A tryptophan on a β-strand, with an arginine and a tyrosine nearby, marks the binding site on the target, a ribosomal protein S18 acetylase RimI-like enzyme from Paenibacillus. The binder is a 69-residue miniprotein. All structures and changes in binding described here are predictions, not measurements.

Target sequence: MEGNLKLRPAAETDWPLVHRLIIEAFREYEGVLVPQSGALRETVASIRETVSGRGGALIAETADGSAALGTALHYVVEKHLYVGRVSVVPAARGQGVGKALMLEMERIAREAGLAEIRVSVRLSLPDNVAFYERLGYEAFDHVFYPDRTDSWYEMRKRLGAALSESD

Starting binder: FRDYDDDYEAVVRRREDGSIVIYFDENYALYDSDLSDNLKERLNEVFDAEGEDEVVLTVKELKKLAEKQ

In silico complex, binder last:
Amino acid sequence: MEGNLKLRPAAETDWPLVHRLIIEAFREYEGVLVPQSGALRETVASIRETVSGRGGALIAETADGSAALGTALHYVVEKHLYVGRVSVVPAARGQGVGKALMLEMERIAREAGLAEIRVSVRLSLPDNVAFYERLGYEAFDHVFYPDRTDSWYEMRKRLGAALSESD
Amino acid sequence: FRDYDDDYEAVVRRREDGSIVIYFDENYALYDSDLSDNLKERLNEVFDAEGEDEVVLTVKELKKLAEKQ
Repeated sequence: MEGNLKLRPAAETDWPLVHRLIIEAFREYEGVLVPQSGALRETVASIRETVSGRGGALIAETADGSAALGTALHYVVEKHLYVGRVSVVPAARGQGVGKALMLEMERIAREAGLAEIRVSVRLSLPDNVAFYERLGYEAFDHVFYPDRTDSWYEMRKRLGAALSESD
Repeated sequence: FRDYDDDYEAVVRRREDGSIVIYFDENYALYDSDLSDNLKERLNEVFDAEGEDEVVLTVKELKKLAEKQ
């Protein structure tokens, strides 16, 4: 599958597509996560605001561009790249799309001179914690929602000075 | 505060190194460098008064603290 996958930055005309991919990926959690995922409340406007300034999105597609498979948002916070709304449509799961998105985010962070990349992961979705752990991320903070019905890890990966060049 | 209602509750935390973060949800936070010195001083007063390093404050309460001296 990885040889059949293309990653590209979102252009200005792509924000509706990014929004649809986020909703499609997170729709299965409607009524399941408490509190509900903030992903399901995103709009084109909220996505654009999130990435304004020093941010953007990646879109994962089939190599021939015939189908969009996933997306993720990124933006600079202090000295790290934050990656959020990592989204893989259900039909494309288990095929390395999430890993490809995160590896490209790491290249983006290195090219921007950032020392680390960070993600937030709900503990009620333990497979997602394991996914980031396999990519070398480690939890460094643990935050509860105010009603304590769920919590999330802040996870990070330090990119290291030895890998300061893009591929 | 990115379009959150005044009654929305944020988790405000003081880390071991003294830095302050305001978490709105798992995907949106304001980090120490995003906060004015005045707001950080007001938040430290809240932490000290509560005897805690984590408090829940509404967006309205945060706005009021940011306006104080």

The binder's first strand runs past target D141, H142 and P146. Its second strand and the following loop meet that tryptophan, W152, along with target R122 and Y145. Changes always refer to the binder, and each variant is built on and compared with the current lead, initially the starting design.

## Variant 1: R2K+Y23F+Q69E

Binder R2 touches target E49 and hydrogen-bonds to T50, binder Y23 rests against target V143 and W152, and Q69 has no stable partner. If R2K+Y23F+Q69E is introduced, the predicted verdict is little change in binding. K2 loses its hold, while F23 keeps the packing and adds target E154, and binder D25 gains hydrogen bonds. Losses and gains may cancel, and the lead stands.

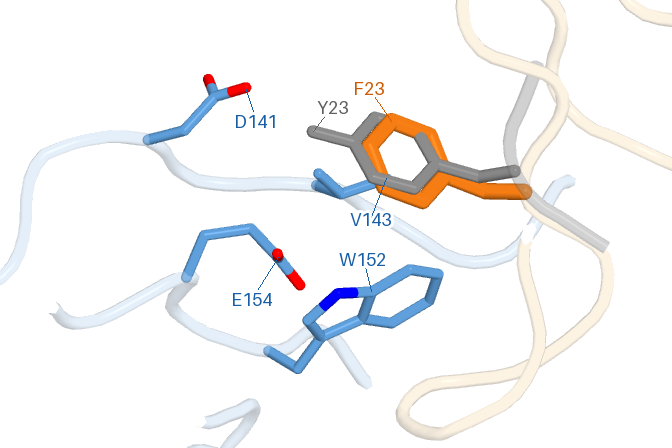
Y23F beside target D141, V143, W152 and E154, with the old side chain in gray, the new one in orange and target residues in blue. The close-ups each come from a single predicted structure, whose polar contacts are dashed; the text follows the consensus of the predictions, so the two can differ.

## Variant 2: S33G

Binder S33 lies against target E78 and hydrogen-bonds to it. For S33G, the computed result is parity with the current lead. Glycine only grazes E78, suggesting that the serine's bond adds little, as is common where water competes. Serine stays.

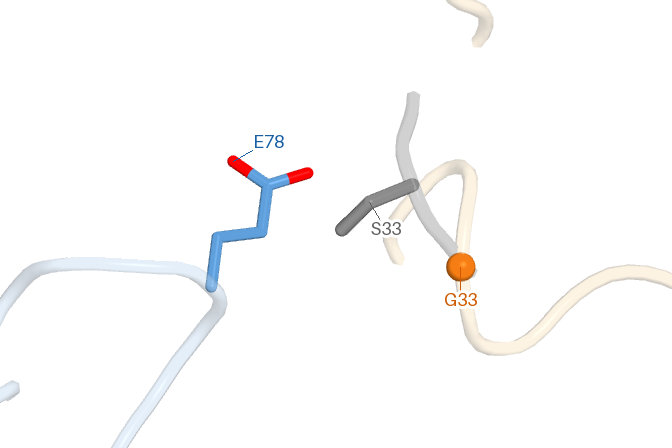
S33G next to target E78.

## Variant 3: N27G

Binder N27, in the loop after the second strand, hydrogen-bonds to target Y75 and Y82 and leans on R85. Modelled binding by N27G surpasses that of the current lead, and the change is carried forward.

Glycine merely brushes these residues. Binder E26 also loses backbone bonds to target Y82 and S120, while binder D25 gains a hydrogen bond to target Y145. A gain despite lost bonds suggests that glycine relieves crowding or lets the loop bend more comfortably.

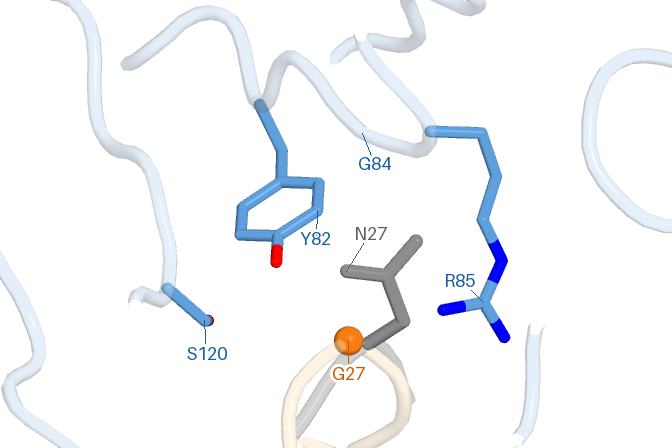
N27G among target Y82, G84, R85 and S120.

## Variant 4: D25K

Binder D25, on the second strand, now touches and hydrogen-bonds to target Y145. According to the prediction, D25K makes the binder much worse at holding the target. Lysine loses Y145 and hardly reaches target W152. The charge reversal probably matters too, since target R41 and R122 make this neighborhood positive.

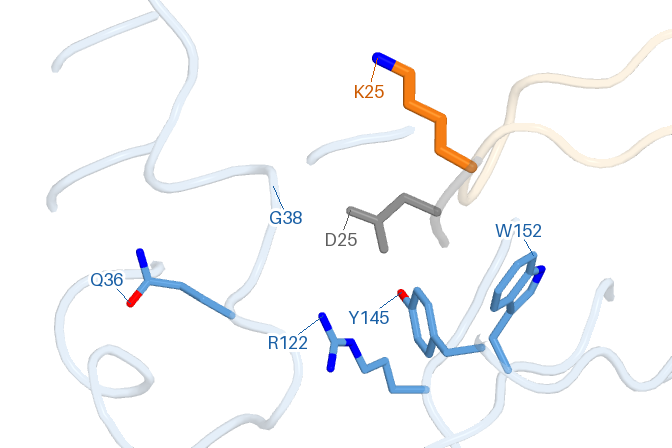
D25K with target G38, R122, Y145 and W152.

## Variant 5: E26D

Binder E26 sits against target S120, R122 and W152, forming a salt bridge with R122 and a backbone hydrogen bond to Y145. E26D is likely a wash for binding, so glutamate stays. Aspartate gives up S120 but keeps the salt bridge and adds a bond to Y145. Binder D25 trades its own Y145 bond for a salt bridge with target R85, which may help compensate.

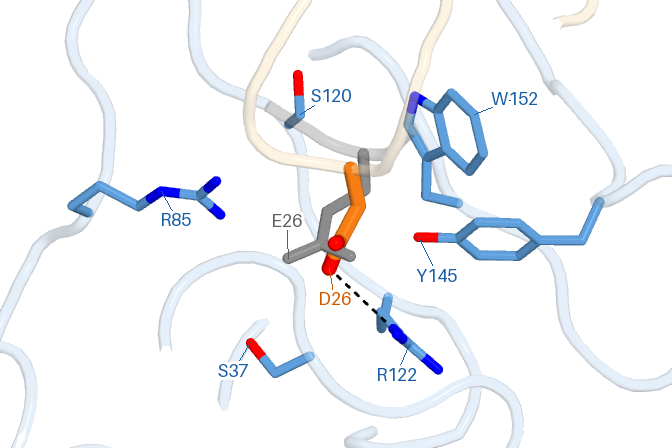
E26D with target R85, S120, R122, Y145 and W152.

## Variant 6: D25E

D25E adds one methylene to the binder acid that bonds to target Y145. In the model, this renders the binder stickier toward the target, and the variant becomes the current lead. E25 still rests on Y145 but exchanges the hydrogen bond for a salt bridge with R41, on a target helix. The extra length apparently brings the charge within reach of that arginine.

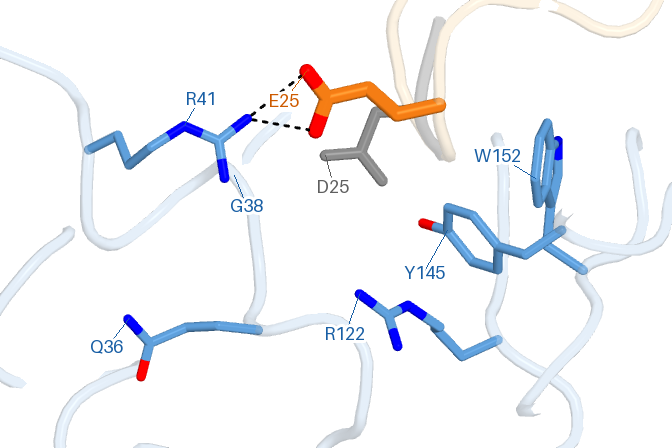
D25E with target G38, R41, Y145 and W152.

## Variant 7: E26M

E26M puts a neutral chain of similar length in place of the binder glutamate paired with target R122. The predicted verdict is impaired binding. Methionine lies against target S120, V121, R122 and W152, but the salt bridge and backbone bond are gone, and binder E25 slips off target Y145. Filling the space seems a poor substitute for pairing the charge.

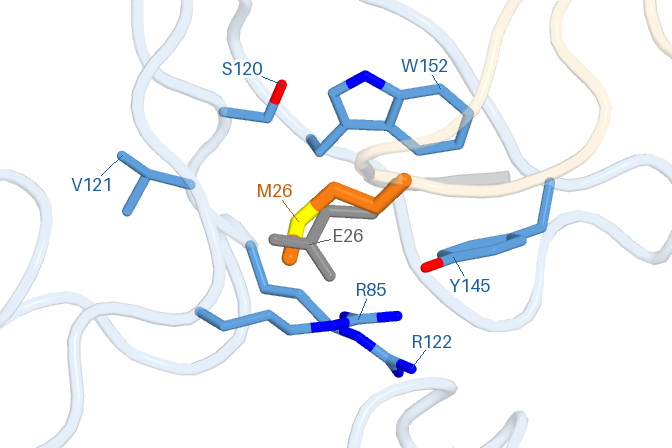
M26 of the E26M variant among target S120, V121, R122, Y145 and W152.

## Variant 8: E9M+R13E+E26L

Binder E9 touches target P146, binder R13 pairs with target D141 and bonds to the H142 backbone, and binder E26 pairs with target R122. For E9M+R13E+E26L, the computed result is a large loss against the current lead. No reliable binding position emerges. Removing two salt bridges and placing an acid near D141 are plausible causes, though their shares cannot be separated.

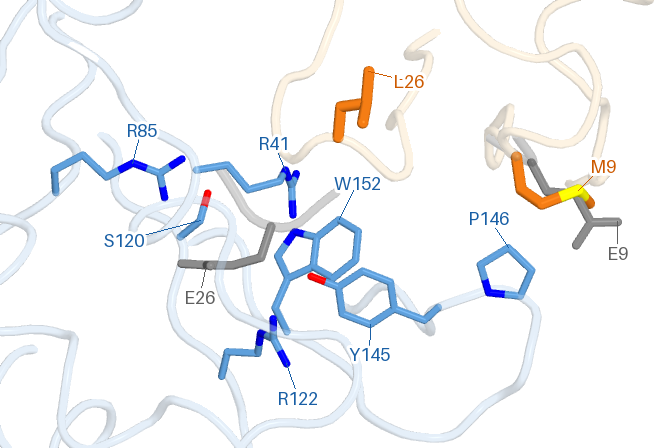
E26L and E9M laid onto the earlier design's pose, with target R122, Y145, P146 and W152.

## Variant 9: G27F

Binder G27 makes only glancing contact with target Y75, Y82 and S120. Predicted binding by G27F trails far behind that of the current lead. The model cannot place the binder with confidence. Nearby tyrosines might seem to invite a ring, but this loop probably lacks the room or needs glycine's flexibility.

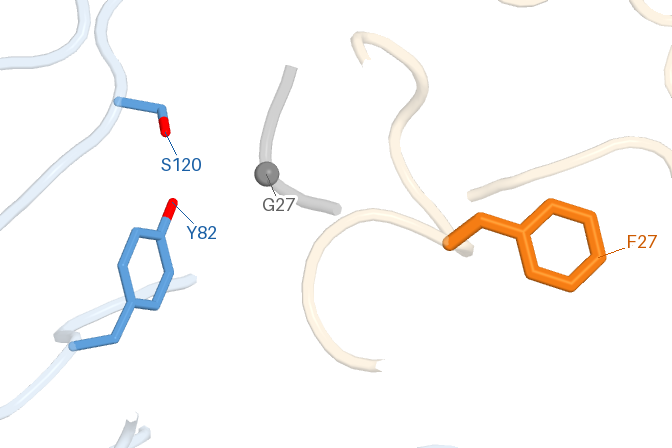
G27F laid onto the earlier design's pose, beside target Y82 and S120.

## Variant 10: E9Q+R13Y+E25K

Binder E9, R13 and E25 engage target P146, D141 and R41, respectively. According to the prediction, E9Q+R13Y+E25K greatly weakens the binder's hold. There is no dependable complex to inspect. Lysine at 25 is a suspect, having fared badly alone, but tyrosine at 13 also forfeits a salt bridge.

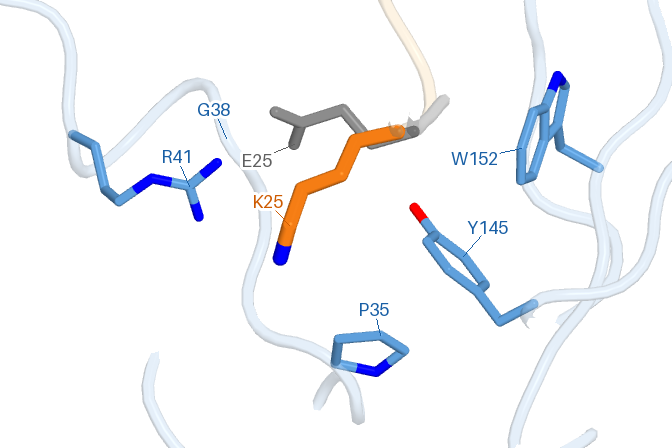
E25K laid onto the earlier design's pose, near target G38, R41, Y145 and W152.

## Variant 11: N38R

N38, on the binder's first helix, has no lasting contact with the target. N38R is predicted to be a wash. Arginine finds no partner either, which probably explains the indifference, and it is not kept.

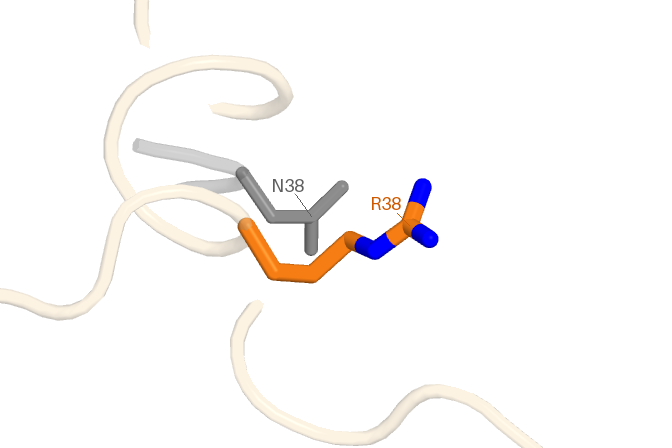
N38R, with no target residue close enough to be drawn.

## Variant 12: E9V+V11M+E26F

Binder E9 and V11 both touch target P146, V11 also meets V143, and binder E26 pairs with target R122. In the model, E9V+V11M+E26F leaves the binder far less sticky toward the target.

The binder shifts position. V9 loses contact, M11 keeps only P146, and F26 just skims target E42 and R85. Even the unchanged binder R13 lets go of target D141 and H142, showing that damage can spread beyond the changed residues.

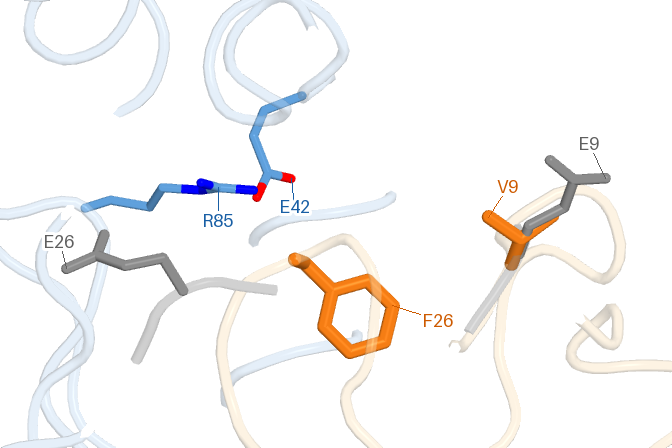
E26F and E9V, with the old binder laid onto the new pose and target E42 and R85 drawn.

## Variant 13: R13P+E25D+E26T

Binder R13, E25 and E26 form salt bridges with target D141, R41 and R122, respectively. With R13P+E25D+E26T, the predicted verdict is severe impairment. No convincing docked arrangement results. All three bridges are at risk, and proline, which lacks a backbone NH, may also distort the first strand.

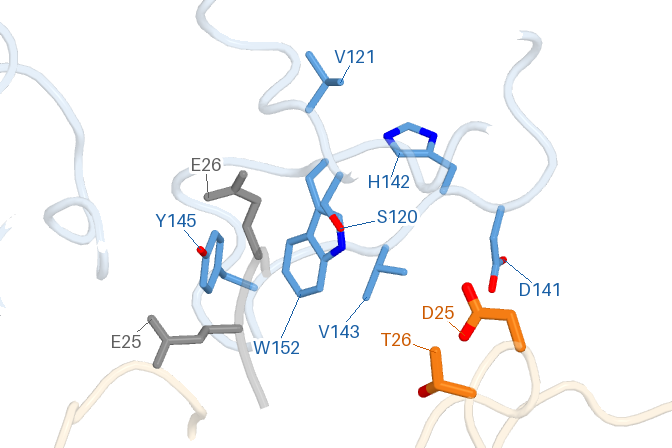
E26T and E25D laid onto the earlier design's pose, with target S120, V121, Y145 and W152.

## Variant 14: Y23H+G27M+S33N

Binder Y23 now bonds to target D141 and covers V143, W152 and E154. Binder G27 grazes target Y75, Y82 and S120, and binder S33 holds target E78. For Y23H+G27M+S33N, the computed result is a loss relative to the current lead.

H23 bonds to target E154 and M27 settles against target Y75 and R85, but N33 loses E78. The binder moves, giving up a bond to target H142 and the contact between its E9 and target P146. Bulk at 27 could be responsible, although this variant does not isolate it.

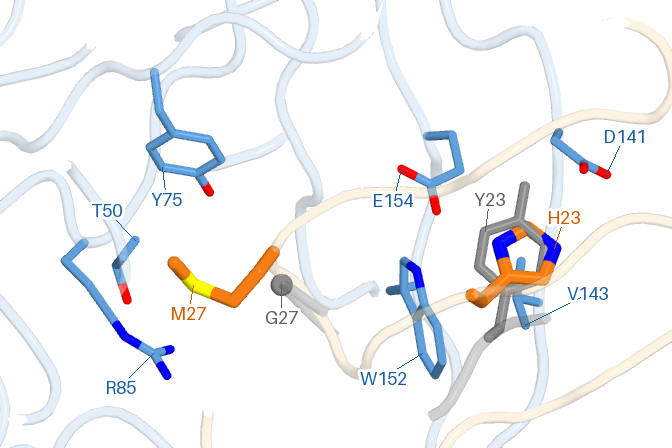
Y23H and G27M with target Y75, R85, D141, V143, W152 and E154.

## Variant 15: E26D

E26D again shortens the binder acid that touches target S120, R122 and W152, this time with glutamate at 25. Its predicted binding falls far short of the current lead's.

D26 makes the same contacts as in variant 5, including the R122 salt bridge, so these do not explain the drop. The two backgrounds differ only at 25, suggesting that the neighboring acids depend on each other's length. A change tolerated once needs retesting when its neighbor changes.

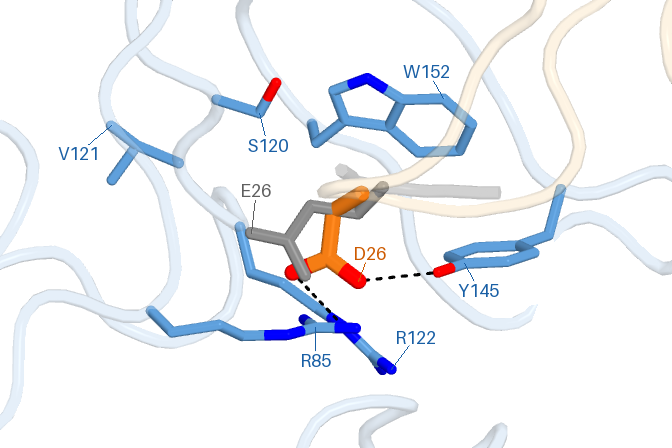
E26D with target S120, V121, R122, Y145 and W152.

## Variant 16: D32N+R42N+V56I

Binder D32 lightly touches target E78, binder R42 has no steady partner, and binder V56, on the fourth strand, rests on target P146. According to the prediction, D32N+R42N+V56I makes the binder better at holding the target, and all three changes are carried forward.

The contacts remain much the same. Isoleucine may cover the proline ring more fully, and N32 may ease repulsion from E78, but no single change can be credited.

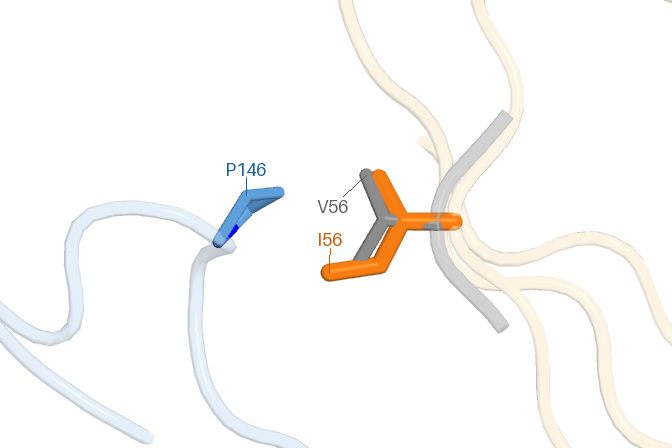
V56I against target P146.

## Variant 17: D17S

Binder D17 sits in a loop with no regular target contact. D17S is expected to leave binding about level, and is not adopted. Serine hydrogen-bonds to D167, the target's last residue. Chain ends are often mobile, which may make such a bond worth little.

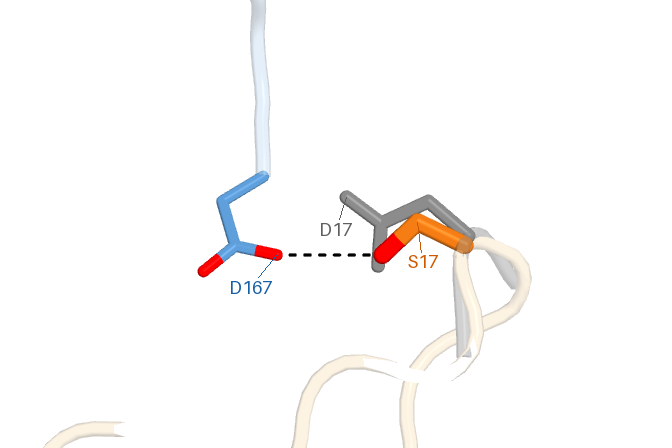
D17S near target D167.

## Variant 18: R15K+V21I+D34E

Binder R15 forms a salt bridge with target D141, while binder V21 and D34 have no consistent contacts. In the model, R15K+V21I+D34E renders the binder about as sticky as before, so the lead stands. K15 keeps the bridge, I21 remains unengaged, and E34 brushes target V77. Each change preserves its chemistry, which plausibly accounts for the tie.

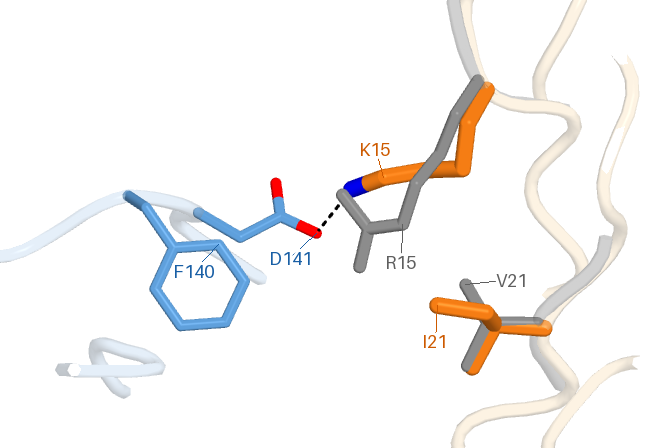
R15K and V21I with target F140 and D141.

## Variant 19: R2S+E25K+N32K

Binder R2 now pairs with target E42, binder E25 pairs with target R41, and binder N32 grazes target E78. If R2S+E25K+N32K is introduced, the predicted verdict is much poorer binding. The binder has no trustworthy placement. This fits the other variants with lysine at 25, though the other two changes may contribute.

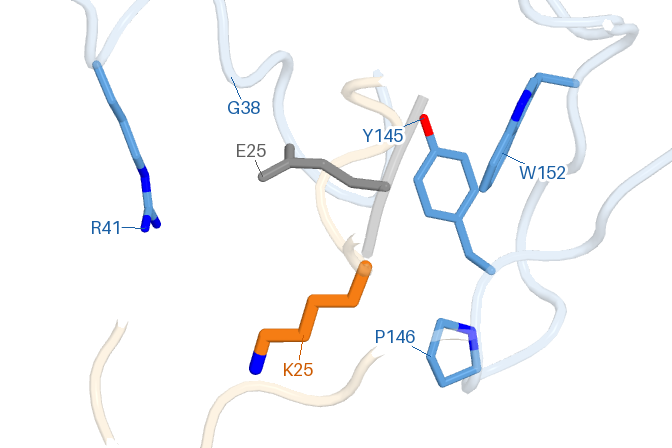
E25K laid onto the earlier design's pose, with target G38, R41, Y145, P146 and W152.

## What the target wants

The best design is variant 16, carrying D25E+N27G+D32N+R42N+V56I. It is predicted to bind far better than the starting design, with a confidently modelled interface.

Final binder: FRDYDDDYEAVVRRREDGSIVIYFEEGYALYNSDLSDNLKENLNEVFDAEGEDEVILTVKELKKLAEKQ

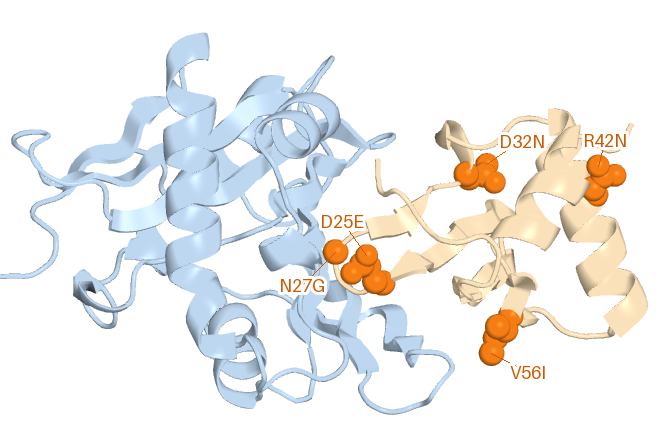
The final complex, with the target in pale blue, the binder in pale orange and side chains that differ from the start as orange spheres.

The predictions favor glutamates at binder positions 25 and 26, paired with target R41 and R122 and lying against Y145 and W152, followed by glycine at 27. These positions have the clearest support from single changes.

The favored design also presents positive side chains at 13 and 15 to target D141, and an aromatic ring at 23 to target V143 and W152. Binder V11 and I56 give target P146 nonpolar cover, with binder E9 alongside. Evidence for these is less direct, since they change only in combinations. At the edges, binder R2 meets target E42, Y31 meets V77 and S33 meets E78, although that serine appears dispensable.

The predictions argue against lysine at 25, a hydrophobic residue at 26, aspartate at 26 beside E25, and bulk at 27. Extra contacts alone do not guarantee a predicted gain: matching charge, reach and available room appears to matter more.